# Antibody Fv mutations against an ABM domain-containing protein

The target is an ABM domain-containing protein from Gammaproteobacteria.

Target sequence: MIIVKGSFPIKEDEQPDALALVQALASASRGERGCLAYEVYLQADAPRVIMVWQQWSNLDALEIHFGSEHVGAFLDAIPDMIDGDVTSARFDVSSMDGDPIVEEVGEIVPMVLADNIILH

Starting Fv, numbered sequentially along each chain: VH: EVQLLESGGGLVQPGGSLRLSCAASGFPNFFYAISWVRQAPGKGLEWVSTIQNWFGLTYDAESVKGRFTISRDNSKNTLYLQMNSLRAEDTAVYYCAKDPFFFFRPSYRGKDAPWGQGTLVTVSS VL: QSALTQPRSVSGSPGQSVTISCTGTRSDVGDDDYVSWYQQHPGKAPKVIIYDTDKRASGVPDRFSGSKSGNTASLTISGLQAEDEADYYCSAAGDSQLLFGGGTKVTVL

The predicted pose of the binder on its target:
């Protein structure tokens, strides 16, 4: 499992547009095979800093993600909105506490479960 | 503007190891890929290895796969090429260069794609 | 053999035009792919002159132009000058790899 954390300090007048771009990237990325989590945060003490937290099943999934159209659109637009140092970190993780489990033995097994189960 | 400076070249015996450094300045590394490209004496350019800084994705030429490892230290704004199991055919000037092919996206700005001056690696018994 | 094919040399007189071809596979140089061109003078580092197939790098004179048709990219130097005498390399991104042509020596007669 791979975790990627990124932090984007955004120009003061670009913050709403940048947040919309990052949320669009997150929404599209969650639909990808091997994307386990894609979450967007604002830094509490500096809300112009957008943080992205990503979890990927393996490097192949991350390579496919990097090659996607939605990442391309993001990387095309975001550099002009940056005001400060962009940081990123990648963590190669051998184990993870807590589920949701990376389901490699079945898809979303409980979600496909019985036709008679209603999820709210 | 953007500047790249290689260091760490030298004379080494076959089977030896060497680590090259590429110091970068004047750009945020996260929106670029950096490549190592080598040139043997009197020969053309040969791609060696690339790192995409945002995701830490790495790509190696088949001729060096398993022997060379590209890595980064963003706190020092520096990239490394760890070269192990060196062979005579690895003798070359090694350049680091900003990769104008940021995963083939036409909108990425490749107009400032600098190369370093190069560092000589000689593998000789 | 290089994955991208360039002629070994081309020559022209001052003021003339020369064209360097760079031919690859459809997957490397086809419609959805981009080509870069590098100039290297003797004893110097390479310098990008064309990126994104047809865009000039910063400070590159407009006598340098790039184009692509089918699986062949072309670098054209119009109004050839003595300082254009150098080695020229094309480059393209292949599947998880960066490709270079074998290089073309441009001679100014």
């Amino acid at each position: 499992m791979i975790i990627v954390k990124g932090s984007f300090p955004i120009k003061e007048d670009e913050q709403p547009d940048a947040l919309a771009l990052v949320q669009a990237l997150a929404s599209a990325s969650r639909g990808e095979r091997g994307c386990l989590a894609y979450e967007v945060y604002l830094q509490a003490d500096a809300p112009r800093v957008i943080m992205v937290w990503q979890q990927w099943s393996n490097l192949d999934a991350l390579e496919i993600h990097f090659g996607s159209e939605h990442v391309g659109a993001f990387l095309d637009a975001i550099p002009d909105m940056i005001d400060g140092d962009v940081t990123s970190a990648r963590f190669d993780v051998s184990s993870m506490d807590g589920d949701p489990i990376v389901e490699e033995v079945g898809e979303i097994v409980p979600m496909v479960l019985a036709d008679n189960i209603i999820l709210h | 503007e953007v500047q790249l400076l290689e260091s760490g070249g030298g004379l080494v015996q076959p089977g030896g190891s060497l680590r090259l450094s590429c110091a970068a300045s004047g750009f945020p590394n996260f929106f670029y890929a950096i490549s190592w490209v080598r040139q043997a004496p009197g020969k053309g350019l040969e791609w060696v290895s690339t790192i995409q800084n945002w995701f830490g994705l790495t790509y190696d030429a088949e001729s060096v796969k398993g022997r060379f490892t590209i890595s980064r230290d963003n706190s020092k704004n520096t990239l490394y090429l760890q070269m192990n199991s060196l062979r005579a055919e690895d003798t070359a000037v090694y350049y680091c260069a900003k990769d104008p092919f940021f995963f083939f996206r036409p909108s990425y700005r490749g107009k400032d794609a600098p190369w370093g001056q190069g560092t000589l690696v000689t593998v000789s018994s | 053999q290089s994955a991208l094919t360039q002629p070994r040399s081309v020559s022209g007189s001052p003021g003339q035009s020369v064209t360097i071809s760079c031919t690859g596979t459809r997957s490397d140089v086809g419609d959805d792919d981009y080509v870069s061109w590098y100039q290297q003078h003797p004893g110097k580092a390479p310098k990008v002159i064309i990126y994104d197939t047809d865009k000039r790098a910063s400070g590159v004179p407009d006598r340098f132009s790039g184009s692509k048709s089918g699986n062949t990219a072309s670098l054209t130097i119009s109004g050839l000058q003595a300082e254009d005498e150098a080695d020229y390399y094309c480059s393209a991104a292949g599947d998880s790899q960066l490709l270079f042509g074998g290089g073309t020596k441009v001679t100014v007669l």

All structures and binding outcomes here are computed predictions, not measurements.

## Trial 1: VH F55->Y

What does adding a hydroxyl to this CDR-H2 ring do?

Prediction: The mutation is predicted to be advantageous. VH F55 lies against target V4, L62, H65 and F66. Tyrosine keeps these contacts and adds hydrogen bonds to target Q54 and H65, plus a backbone hydrogen bond to R90. The site appears to suit a ring with a polar tip, which can satisfy polar groups bordering a hydrophobic patch. This variant becomes the parent sequence.

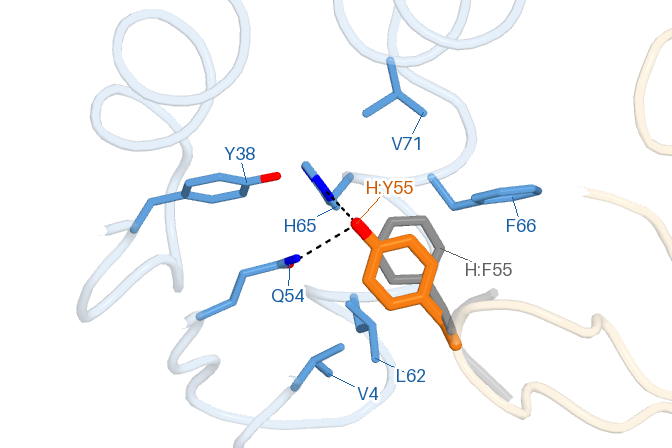
VH F55->Y is shown among target V4, Q54, L62, H65 and F66, with the old side chain gray, the new one orange and target residues blue. Here and below, any dashes link polar atoms that lie close in one sampled model; the text goes by what most predictions agree on, which may be fewer bonds.

## Trial 2: VH G56->N/F103->L

How does the design respond to a side chain at position 56 of CDR-H2 and a smaller one at 103 of CDR-H3?

Prediction: A damaging effect is expected. VH N56 keeps glycine's backbone hydrogen bond to target R90, and neither residue at VH 103 makes steady contact. Yet the pose shifts: VH W54 loses target G6, V86 and S88, while VH F30 gains T87 and VH Y59 bonds to E63. The loop may need glycine's flexibility, though this pair cannot establish that. The parent sequence stays.

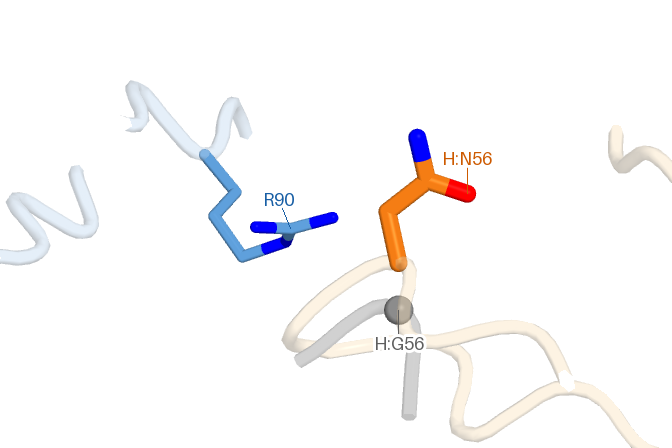
VH G56->N is shown beside target R90.

## Trial 3: VH N53->P/R105->K

What follows from proline in CDR-H2 together with lysine for arginine in CDR-H3?

Prediction: The pair is predicted to be advantageous. VH N53 only grazes target S88, whereas proline rests against the helical residues F66 and L75. VH K105 gives up arginine's hydrogen bond to the target G72 backbone and its salt bridge with D76. The pose also moves, bringing VH W54 to target L25 and F74 and away from G6 and V86.

Proline's nonpolar ring and restricted backbone plausibly outweigh the lost polar contacts, but neither mutation is tested alone. Both enter the parent sequence.

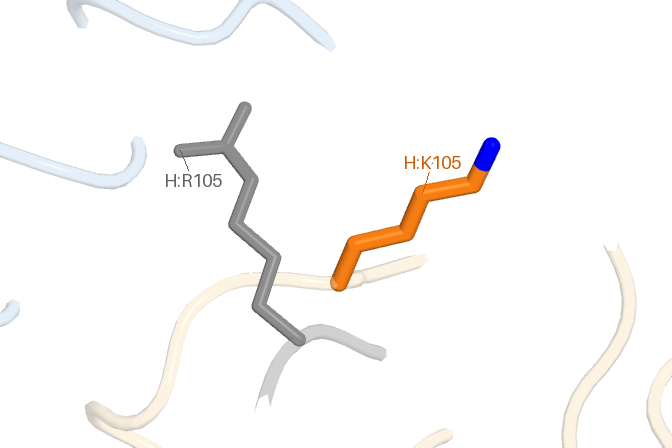
VH R105->K is shown with the old binder laid onto the new pose and no target residue near enough to draw.

## Trial 4: VH F31->L/F103->L

Can leucine stand in for phenylalanine in both CDR-H1 and CDR-H3?

Prediction: Here the exchange is predicted to be severely damaging. VH F31 covers a hydrophobic patch of target F8, I78, P79, I82 and V86, while VH F103 has no lasting contact. The variant cannot be placed reliably, so its contacts are unknown. Losing the broad ring at 31 is a reasonable suspect, although an indirect effect at 103 remains possible. Neither mutation is kept.

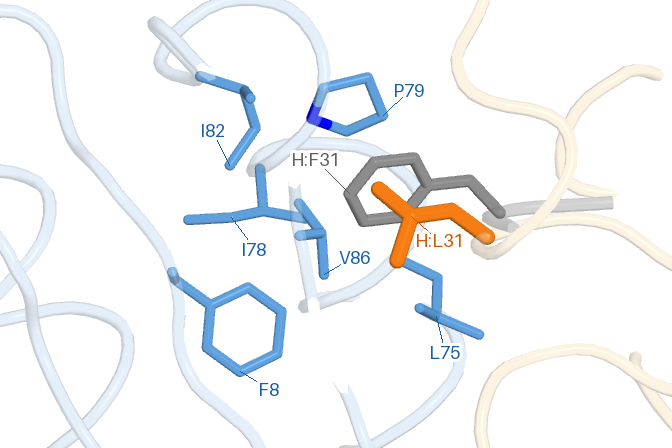
VH F31->L is shown with target F8, L75, I78, P79, I82 and V86.

## Trial 5: VH Y55->W/F104->V

What happens with a larger ring at 55 and a small branched side chain at 104?

Prediction: The computed effect is strongly damaging. VH W55 still meets target V4, L62 and F66, but loses tyrosine's hydrogen bonds to Q54, H65 and R90. In CDR-H3, VH 104 merely brushes target G67 before and after. New contacts from VH P28 to target P79 and VH F31 to L75 do not compensate. Tryptophan's bulk and missing hydroxyl probably fit the site poorly, though valine may share the blame. The parent sequence is unchanged.

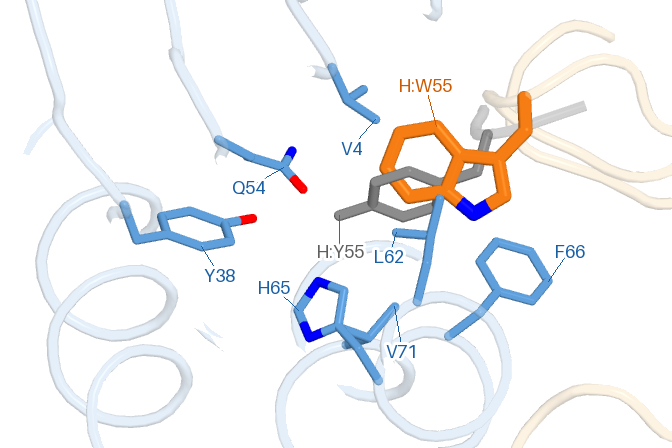
VH Y55->W is shown among target V4, Q54, L62, H65 and F66.

## Trial 6: VH F30->W/L57->D

How do extra bulk in CDR-H1 and a negative charge in CDR-H2 fare?

Prediction: Together they are expected to be severely damaging. In the parent sequence, VH F30 touches target V86 and S88, and VH L57 lies against E63. No dependable pose emerges for the variant. Aspartate could be repelled by target E63, and tryptophan could crowd the surface near V86, but these explanations cannot be separated. Both mutations are dropped.

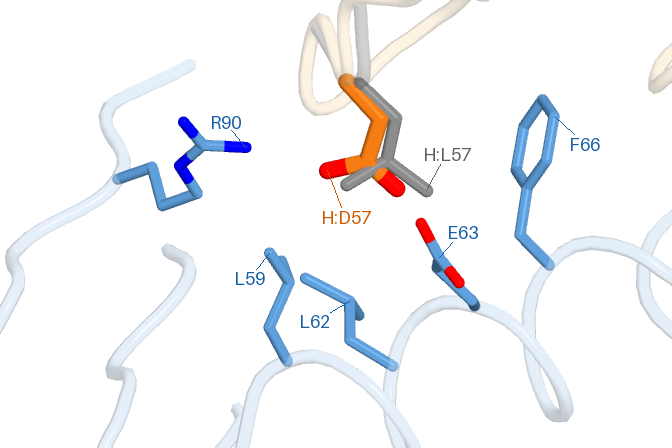
VH L57->D is shown near target L59, L62, E63, F66 and R90, with the variant laid onto the earlier design's pose.

## Trial 7: VH F30->I/W54->L

What if aromatic residues in CDR-H1 and CDR-H2 become smaller and aliphatic?

Prediction: This combination is predicted to be advantageous. VH I30 holds on to target V86 and releases S88. VH W54 contacts target F8, L25 and F74 and hydrogen-bonds to S88. Leucine keeps F8, trades L25 and F74 for F66 and L75, and bonds to S88 through the backbone. It may fit more comfortably between the target's strands and helices, although the benefit belongs to the pair. Both mutations are carried forward.

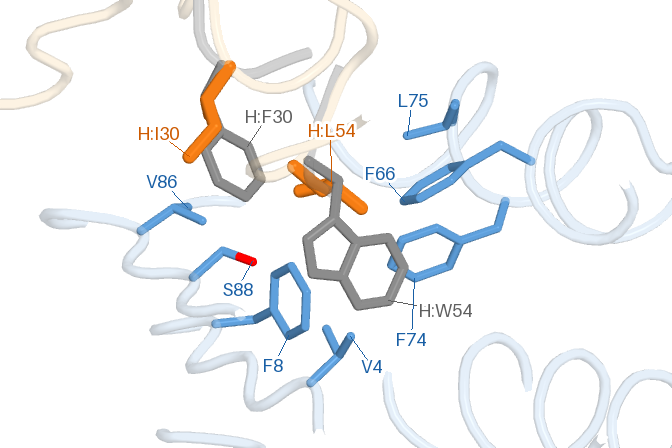
VH F30->I/W54->L is shown with target F8, F66, F74, L75, V86 and S88.

## Trial 8: VH F104->Y/VL S96->K

What comes of a hydroxyl in CDR-H3 and a positive charge in CDR-L3?

Prediction: The modelled outcome is advantageous. VH F104 scarcely reaches target E63, while tyrosine settles against G72 and L75. VL S96 has no steady partner, but lysine forms a salt bridge with target E63. Nearby, VH F103 replaces VH F102 on target F66, VH L57 gains L62, and VH R109 bonds to the L75 backbone.

Charge pairing and a better-seated CDR-H3 could both contribute. The parent sequence takes both mutations.

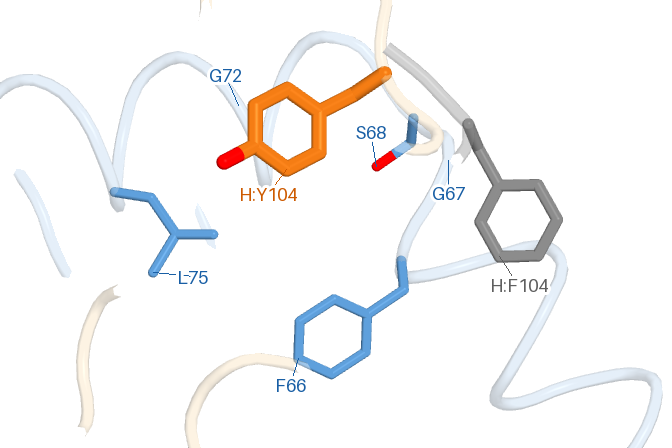
VH F104->Y is shown near target F66, G67, G72 and L75, with the old binder laid onto the new pose.

## Trial 9: VH Y108->R

Does another arginine in CDR-H3 matter?

Prediction: It is predicted to be tolerated, with no clear gain. VH Y108 makes no steady contact, and arginine adds a hydrogen bond to the target D76 backbone. Meanwhile, VH Y55 loses its packing against target Q54. A peripheral hydrogen bond may be worth little because water competes for it. The parent sequence retains Y108.

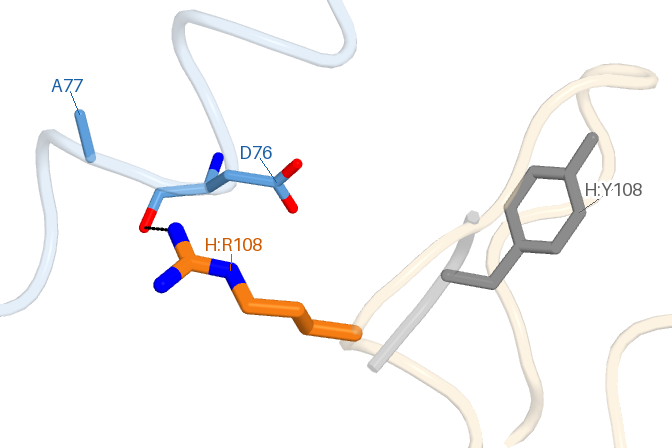
VH Y108->R is shown beside target D76 and A77, with the old binder laid onto the new pose.

## Trial 10: VH G56->N/P106->S

How does asparagine at 56 behave alongside serine in place of a CDR-H3 proline?

Prediction: The pair is computed to be damaging. VH 56 again keeps its backbone bond to target R90, and VH S106 just skims G72, where proline has no stable contact. Despite gains elsewhere, CDR-H2 loses contacts between VH P53 and target L75, VH L54 and F66, and VH Y55 and Q54. Both G56->N variants disturb neighbouring residues, suggesting that glycine supports the loop's shape. Neither mutation is adopted.

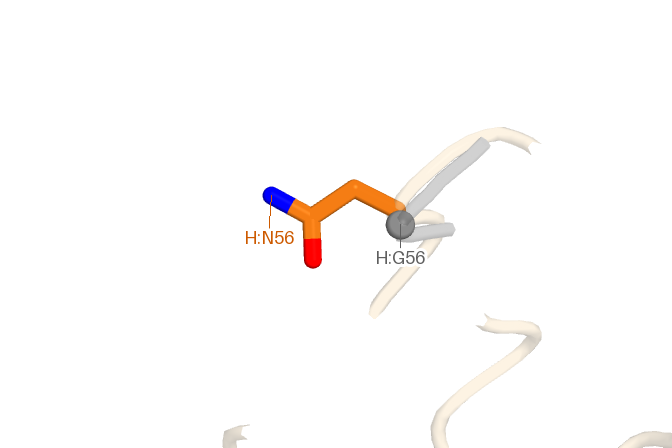
VH G56->N is shown with no target residue close enough to draw.

## Trial 11: VH P106->S/Y108->R

What do these CDR-H3 mutations do in combination?

Prediction: They are expected to be tolerated, leaving predicted binding about level. Neither original residue has a steady partner, nor does VH S106. VH R108 forms a salt bridge with target D76, but VH Y55 loses packing against Q54 and VH F103 leaves F66, perhaps offsetting it. Since the outcome matches trial 9, serine seems harmless here, which points toward G56->N in trial 10. The parent sequence stands.

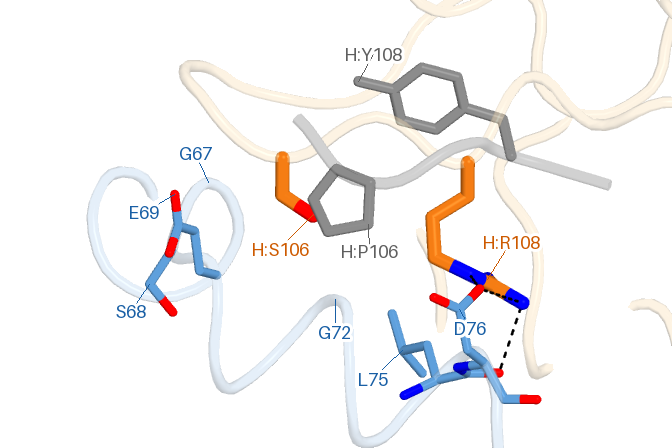
VH P106->S/Y108->R is shown with target G67, S68, G72, L75 and D76.

## Trial 12: VH F31->L/F103->L

What do the mutations of trial 4 do in the present parent sequence?

Prediction: This time they are predicted to be tolerated, with little net change. VH L31 keeps target I78, P79 and V86 but loses F8 and I82. VH L103 touches target F66, as phenylalanine does. VH I30, Y32 and Q52 gain contacts, while VH L54, Y55 and L57 lose some.

The mutations from trials 7 and 8 may steady the complex enough to absorb the change, so an outcome can depend on the surrounding sequence. Without a gain, the pair is not kept.

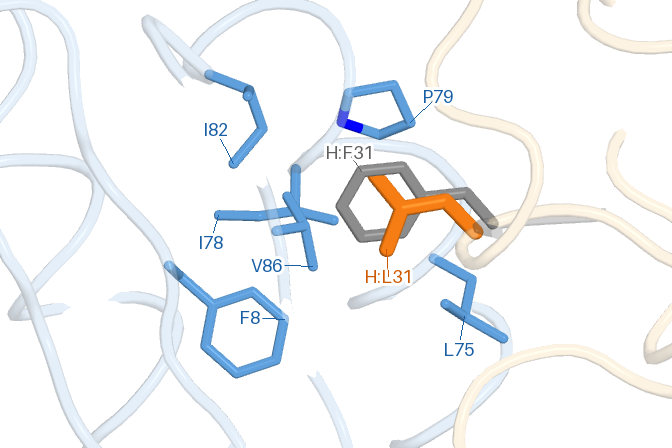
VH F31->L is shown against target F8, I78, P79, I82 and V86.

## Trial 13: VH F31->L/P106->S

How does leucine at 31 fare when paired with serine at 106?

Prediction: The expected effect is neutral, so this pair too is tolerated. VH L31 again lets go of target F8 and I82, while VH S106 adds a hydrogen bond to D76 that proline lacks. VH I30 gains target S88, VH Y32 gains P79 and VH Q52 gains F66, as VH L54 loses F66 and VH Y55 loses packing against S88. Gains and losses seem to balance, and the parent sequence remains.

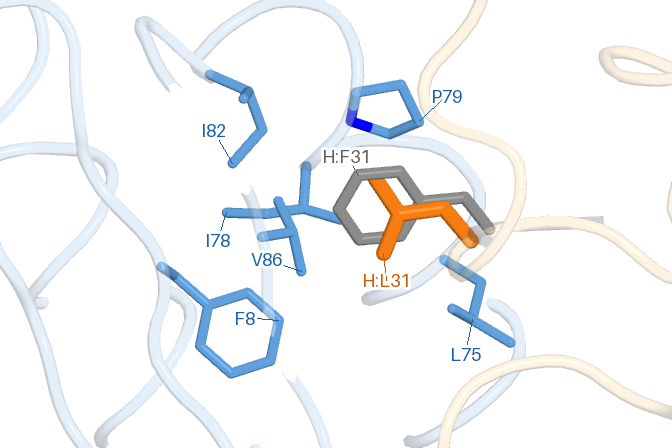
VH F31->L is shown beside target F8, L75, I78, P79, I82 and V86.

## Trial 14: VH Y108->R/VL D54->S

What results from adding arginine at VH 108 while removing a negative charge from CDR-L2?

Prediction: Both together are predicted to be tolerated, without improvement. Unlike tyrosine, VH R108 leans against target D76, while VL 54 has no steady contact in either form. VH Y55 loses packing against target Q54, and VH F103 against F66. Arginine thus reaches D76 in every variant carrying it, with no predicted benefit. Neither mutation is carried forward.

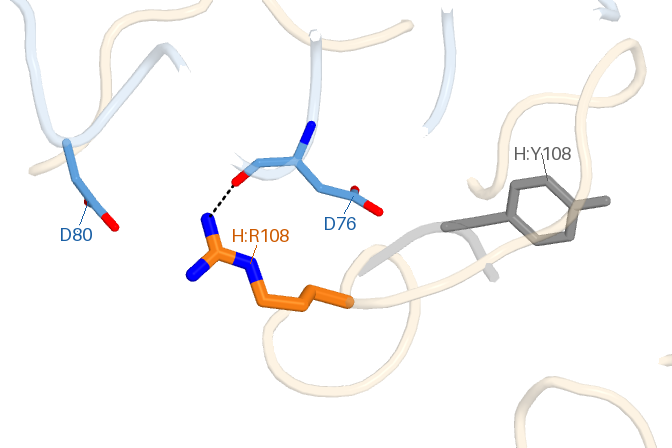
VH Y108->R is shown near target D76 and D80, with the old binder laid onto the new pose.

## The final design

The best design is the parent sequence from trial 8, carrying VH F30->I/N53->P/W54->L/F55->Y/F104->Y/R105->K and VL S96->K. Its interface is modelled with confidence, and it is predicted to bind far better than the starting Fv.

Final sequence: VH: EVQLLESGGGLVQPGGSLRLSCAASGFPNIFYAISWVRQAPGKGLEWVSTIQPLYGLTYDAESVKGRFTISRDNSKNTLYLQMNSLRAEDTAVYYCAKDPFFFYKPSYRGKDAPWGQGTLVTVSS VL: QSALTQPRSVSGSPGQSVTISCTGTRSDVGDDDYVSWYQQHPGKAPKVIIYDTDKRASGVPDRFSGSKSGNTASLTISGLQAEDEADYYCSAAGDKQLLFGGGTKVTVL

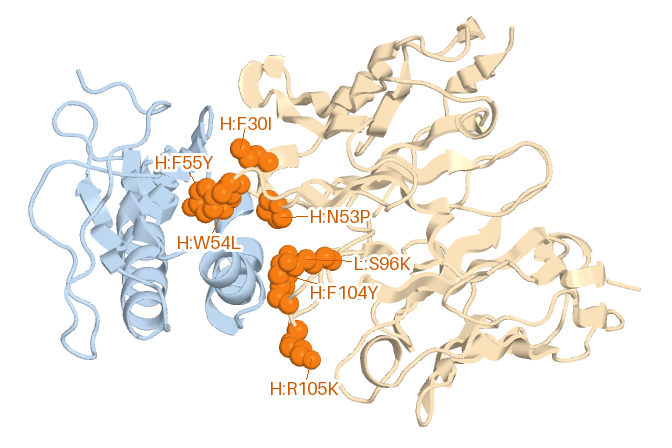
The whole final complex is shown with the target pale blue, the binder pale orange and side chains that differ from the start as orange spheres.

## What this target wants from a binder

The predictions favor a hydrophobic centre carried largely by CDR-H2. VH Y55 combines a ring against target V4 and F66 with a hydrogen bond to Q54. Compact nonpolar residues surround it: VH P53 on target L75, VH L54 on F8, F66 and L75, and VH L57 on L59, L62, E63 and F66. Backbone hydrogen bonds tie VH 54 to 56 to target S88 and R90, with glycine favored at 56.

In CDR-H1, they favor hydrophobic side chains, with VH I30 on target V86 and VH F31 across F8, I78, P79, I82 and V86. Leucine at 31 is tolerated only in the later background. In CDR-H3, VH F103 and Y104 cover target F66, G72 and L75.

Positive charges suit the acidic rim, where VL K96 pairs with target E63 and VH R109 with D76. VH Y59 also bonds to E63, and framework VH N74 to the target V86 backbone. Further contacts to D76 from VH 106 or 108 bring no predicted gain.

The predictions argue against VH Y55->W/F104->V, VH F30->W/L57->D and the pairs containing VH G56->N. Although these are tested only as pairs, the likely lessons are to avoid tryptophan's bulk at VH 30 and 55, a negative charge facing target E63, and changes that distort CDR-H2.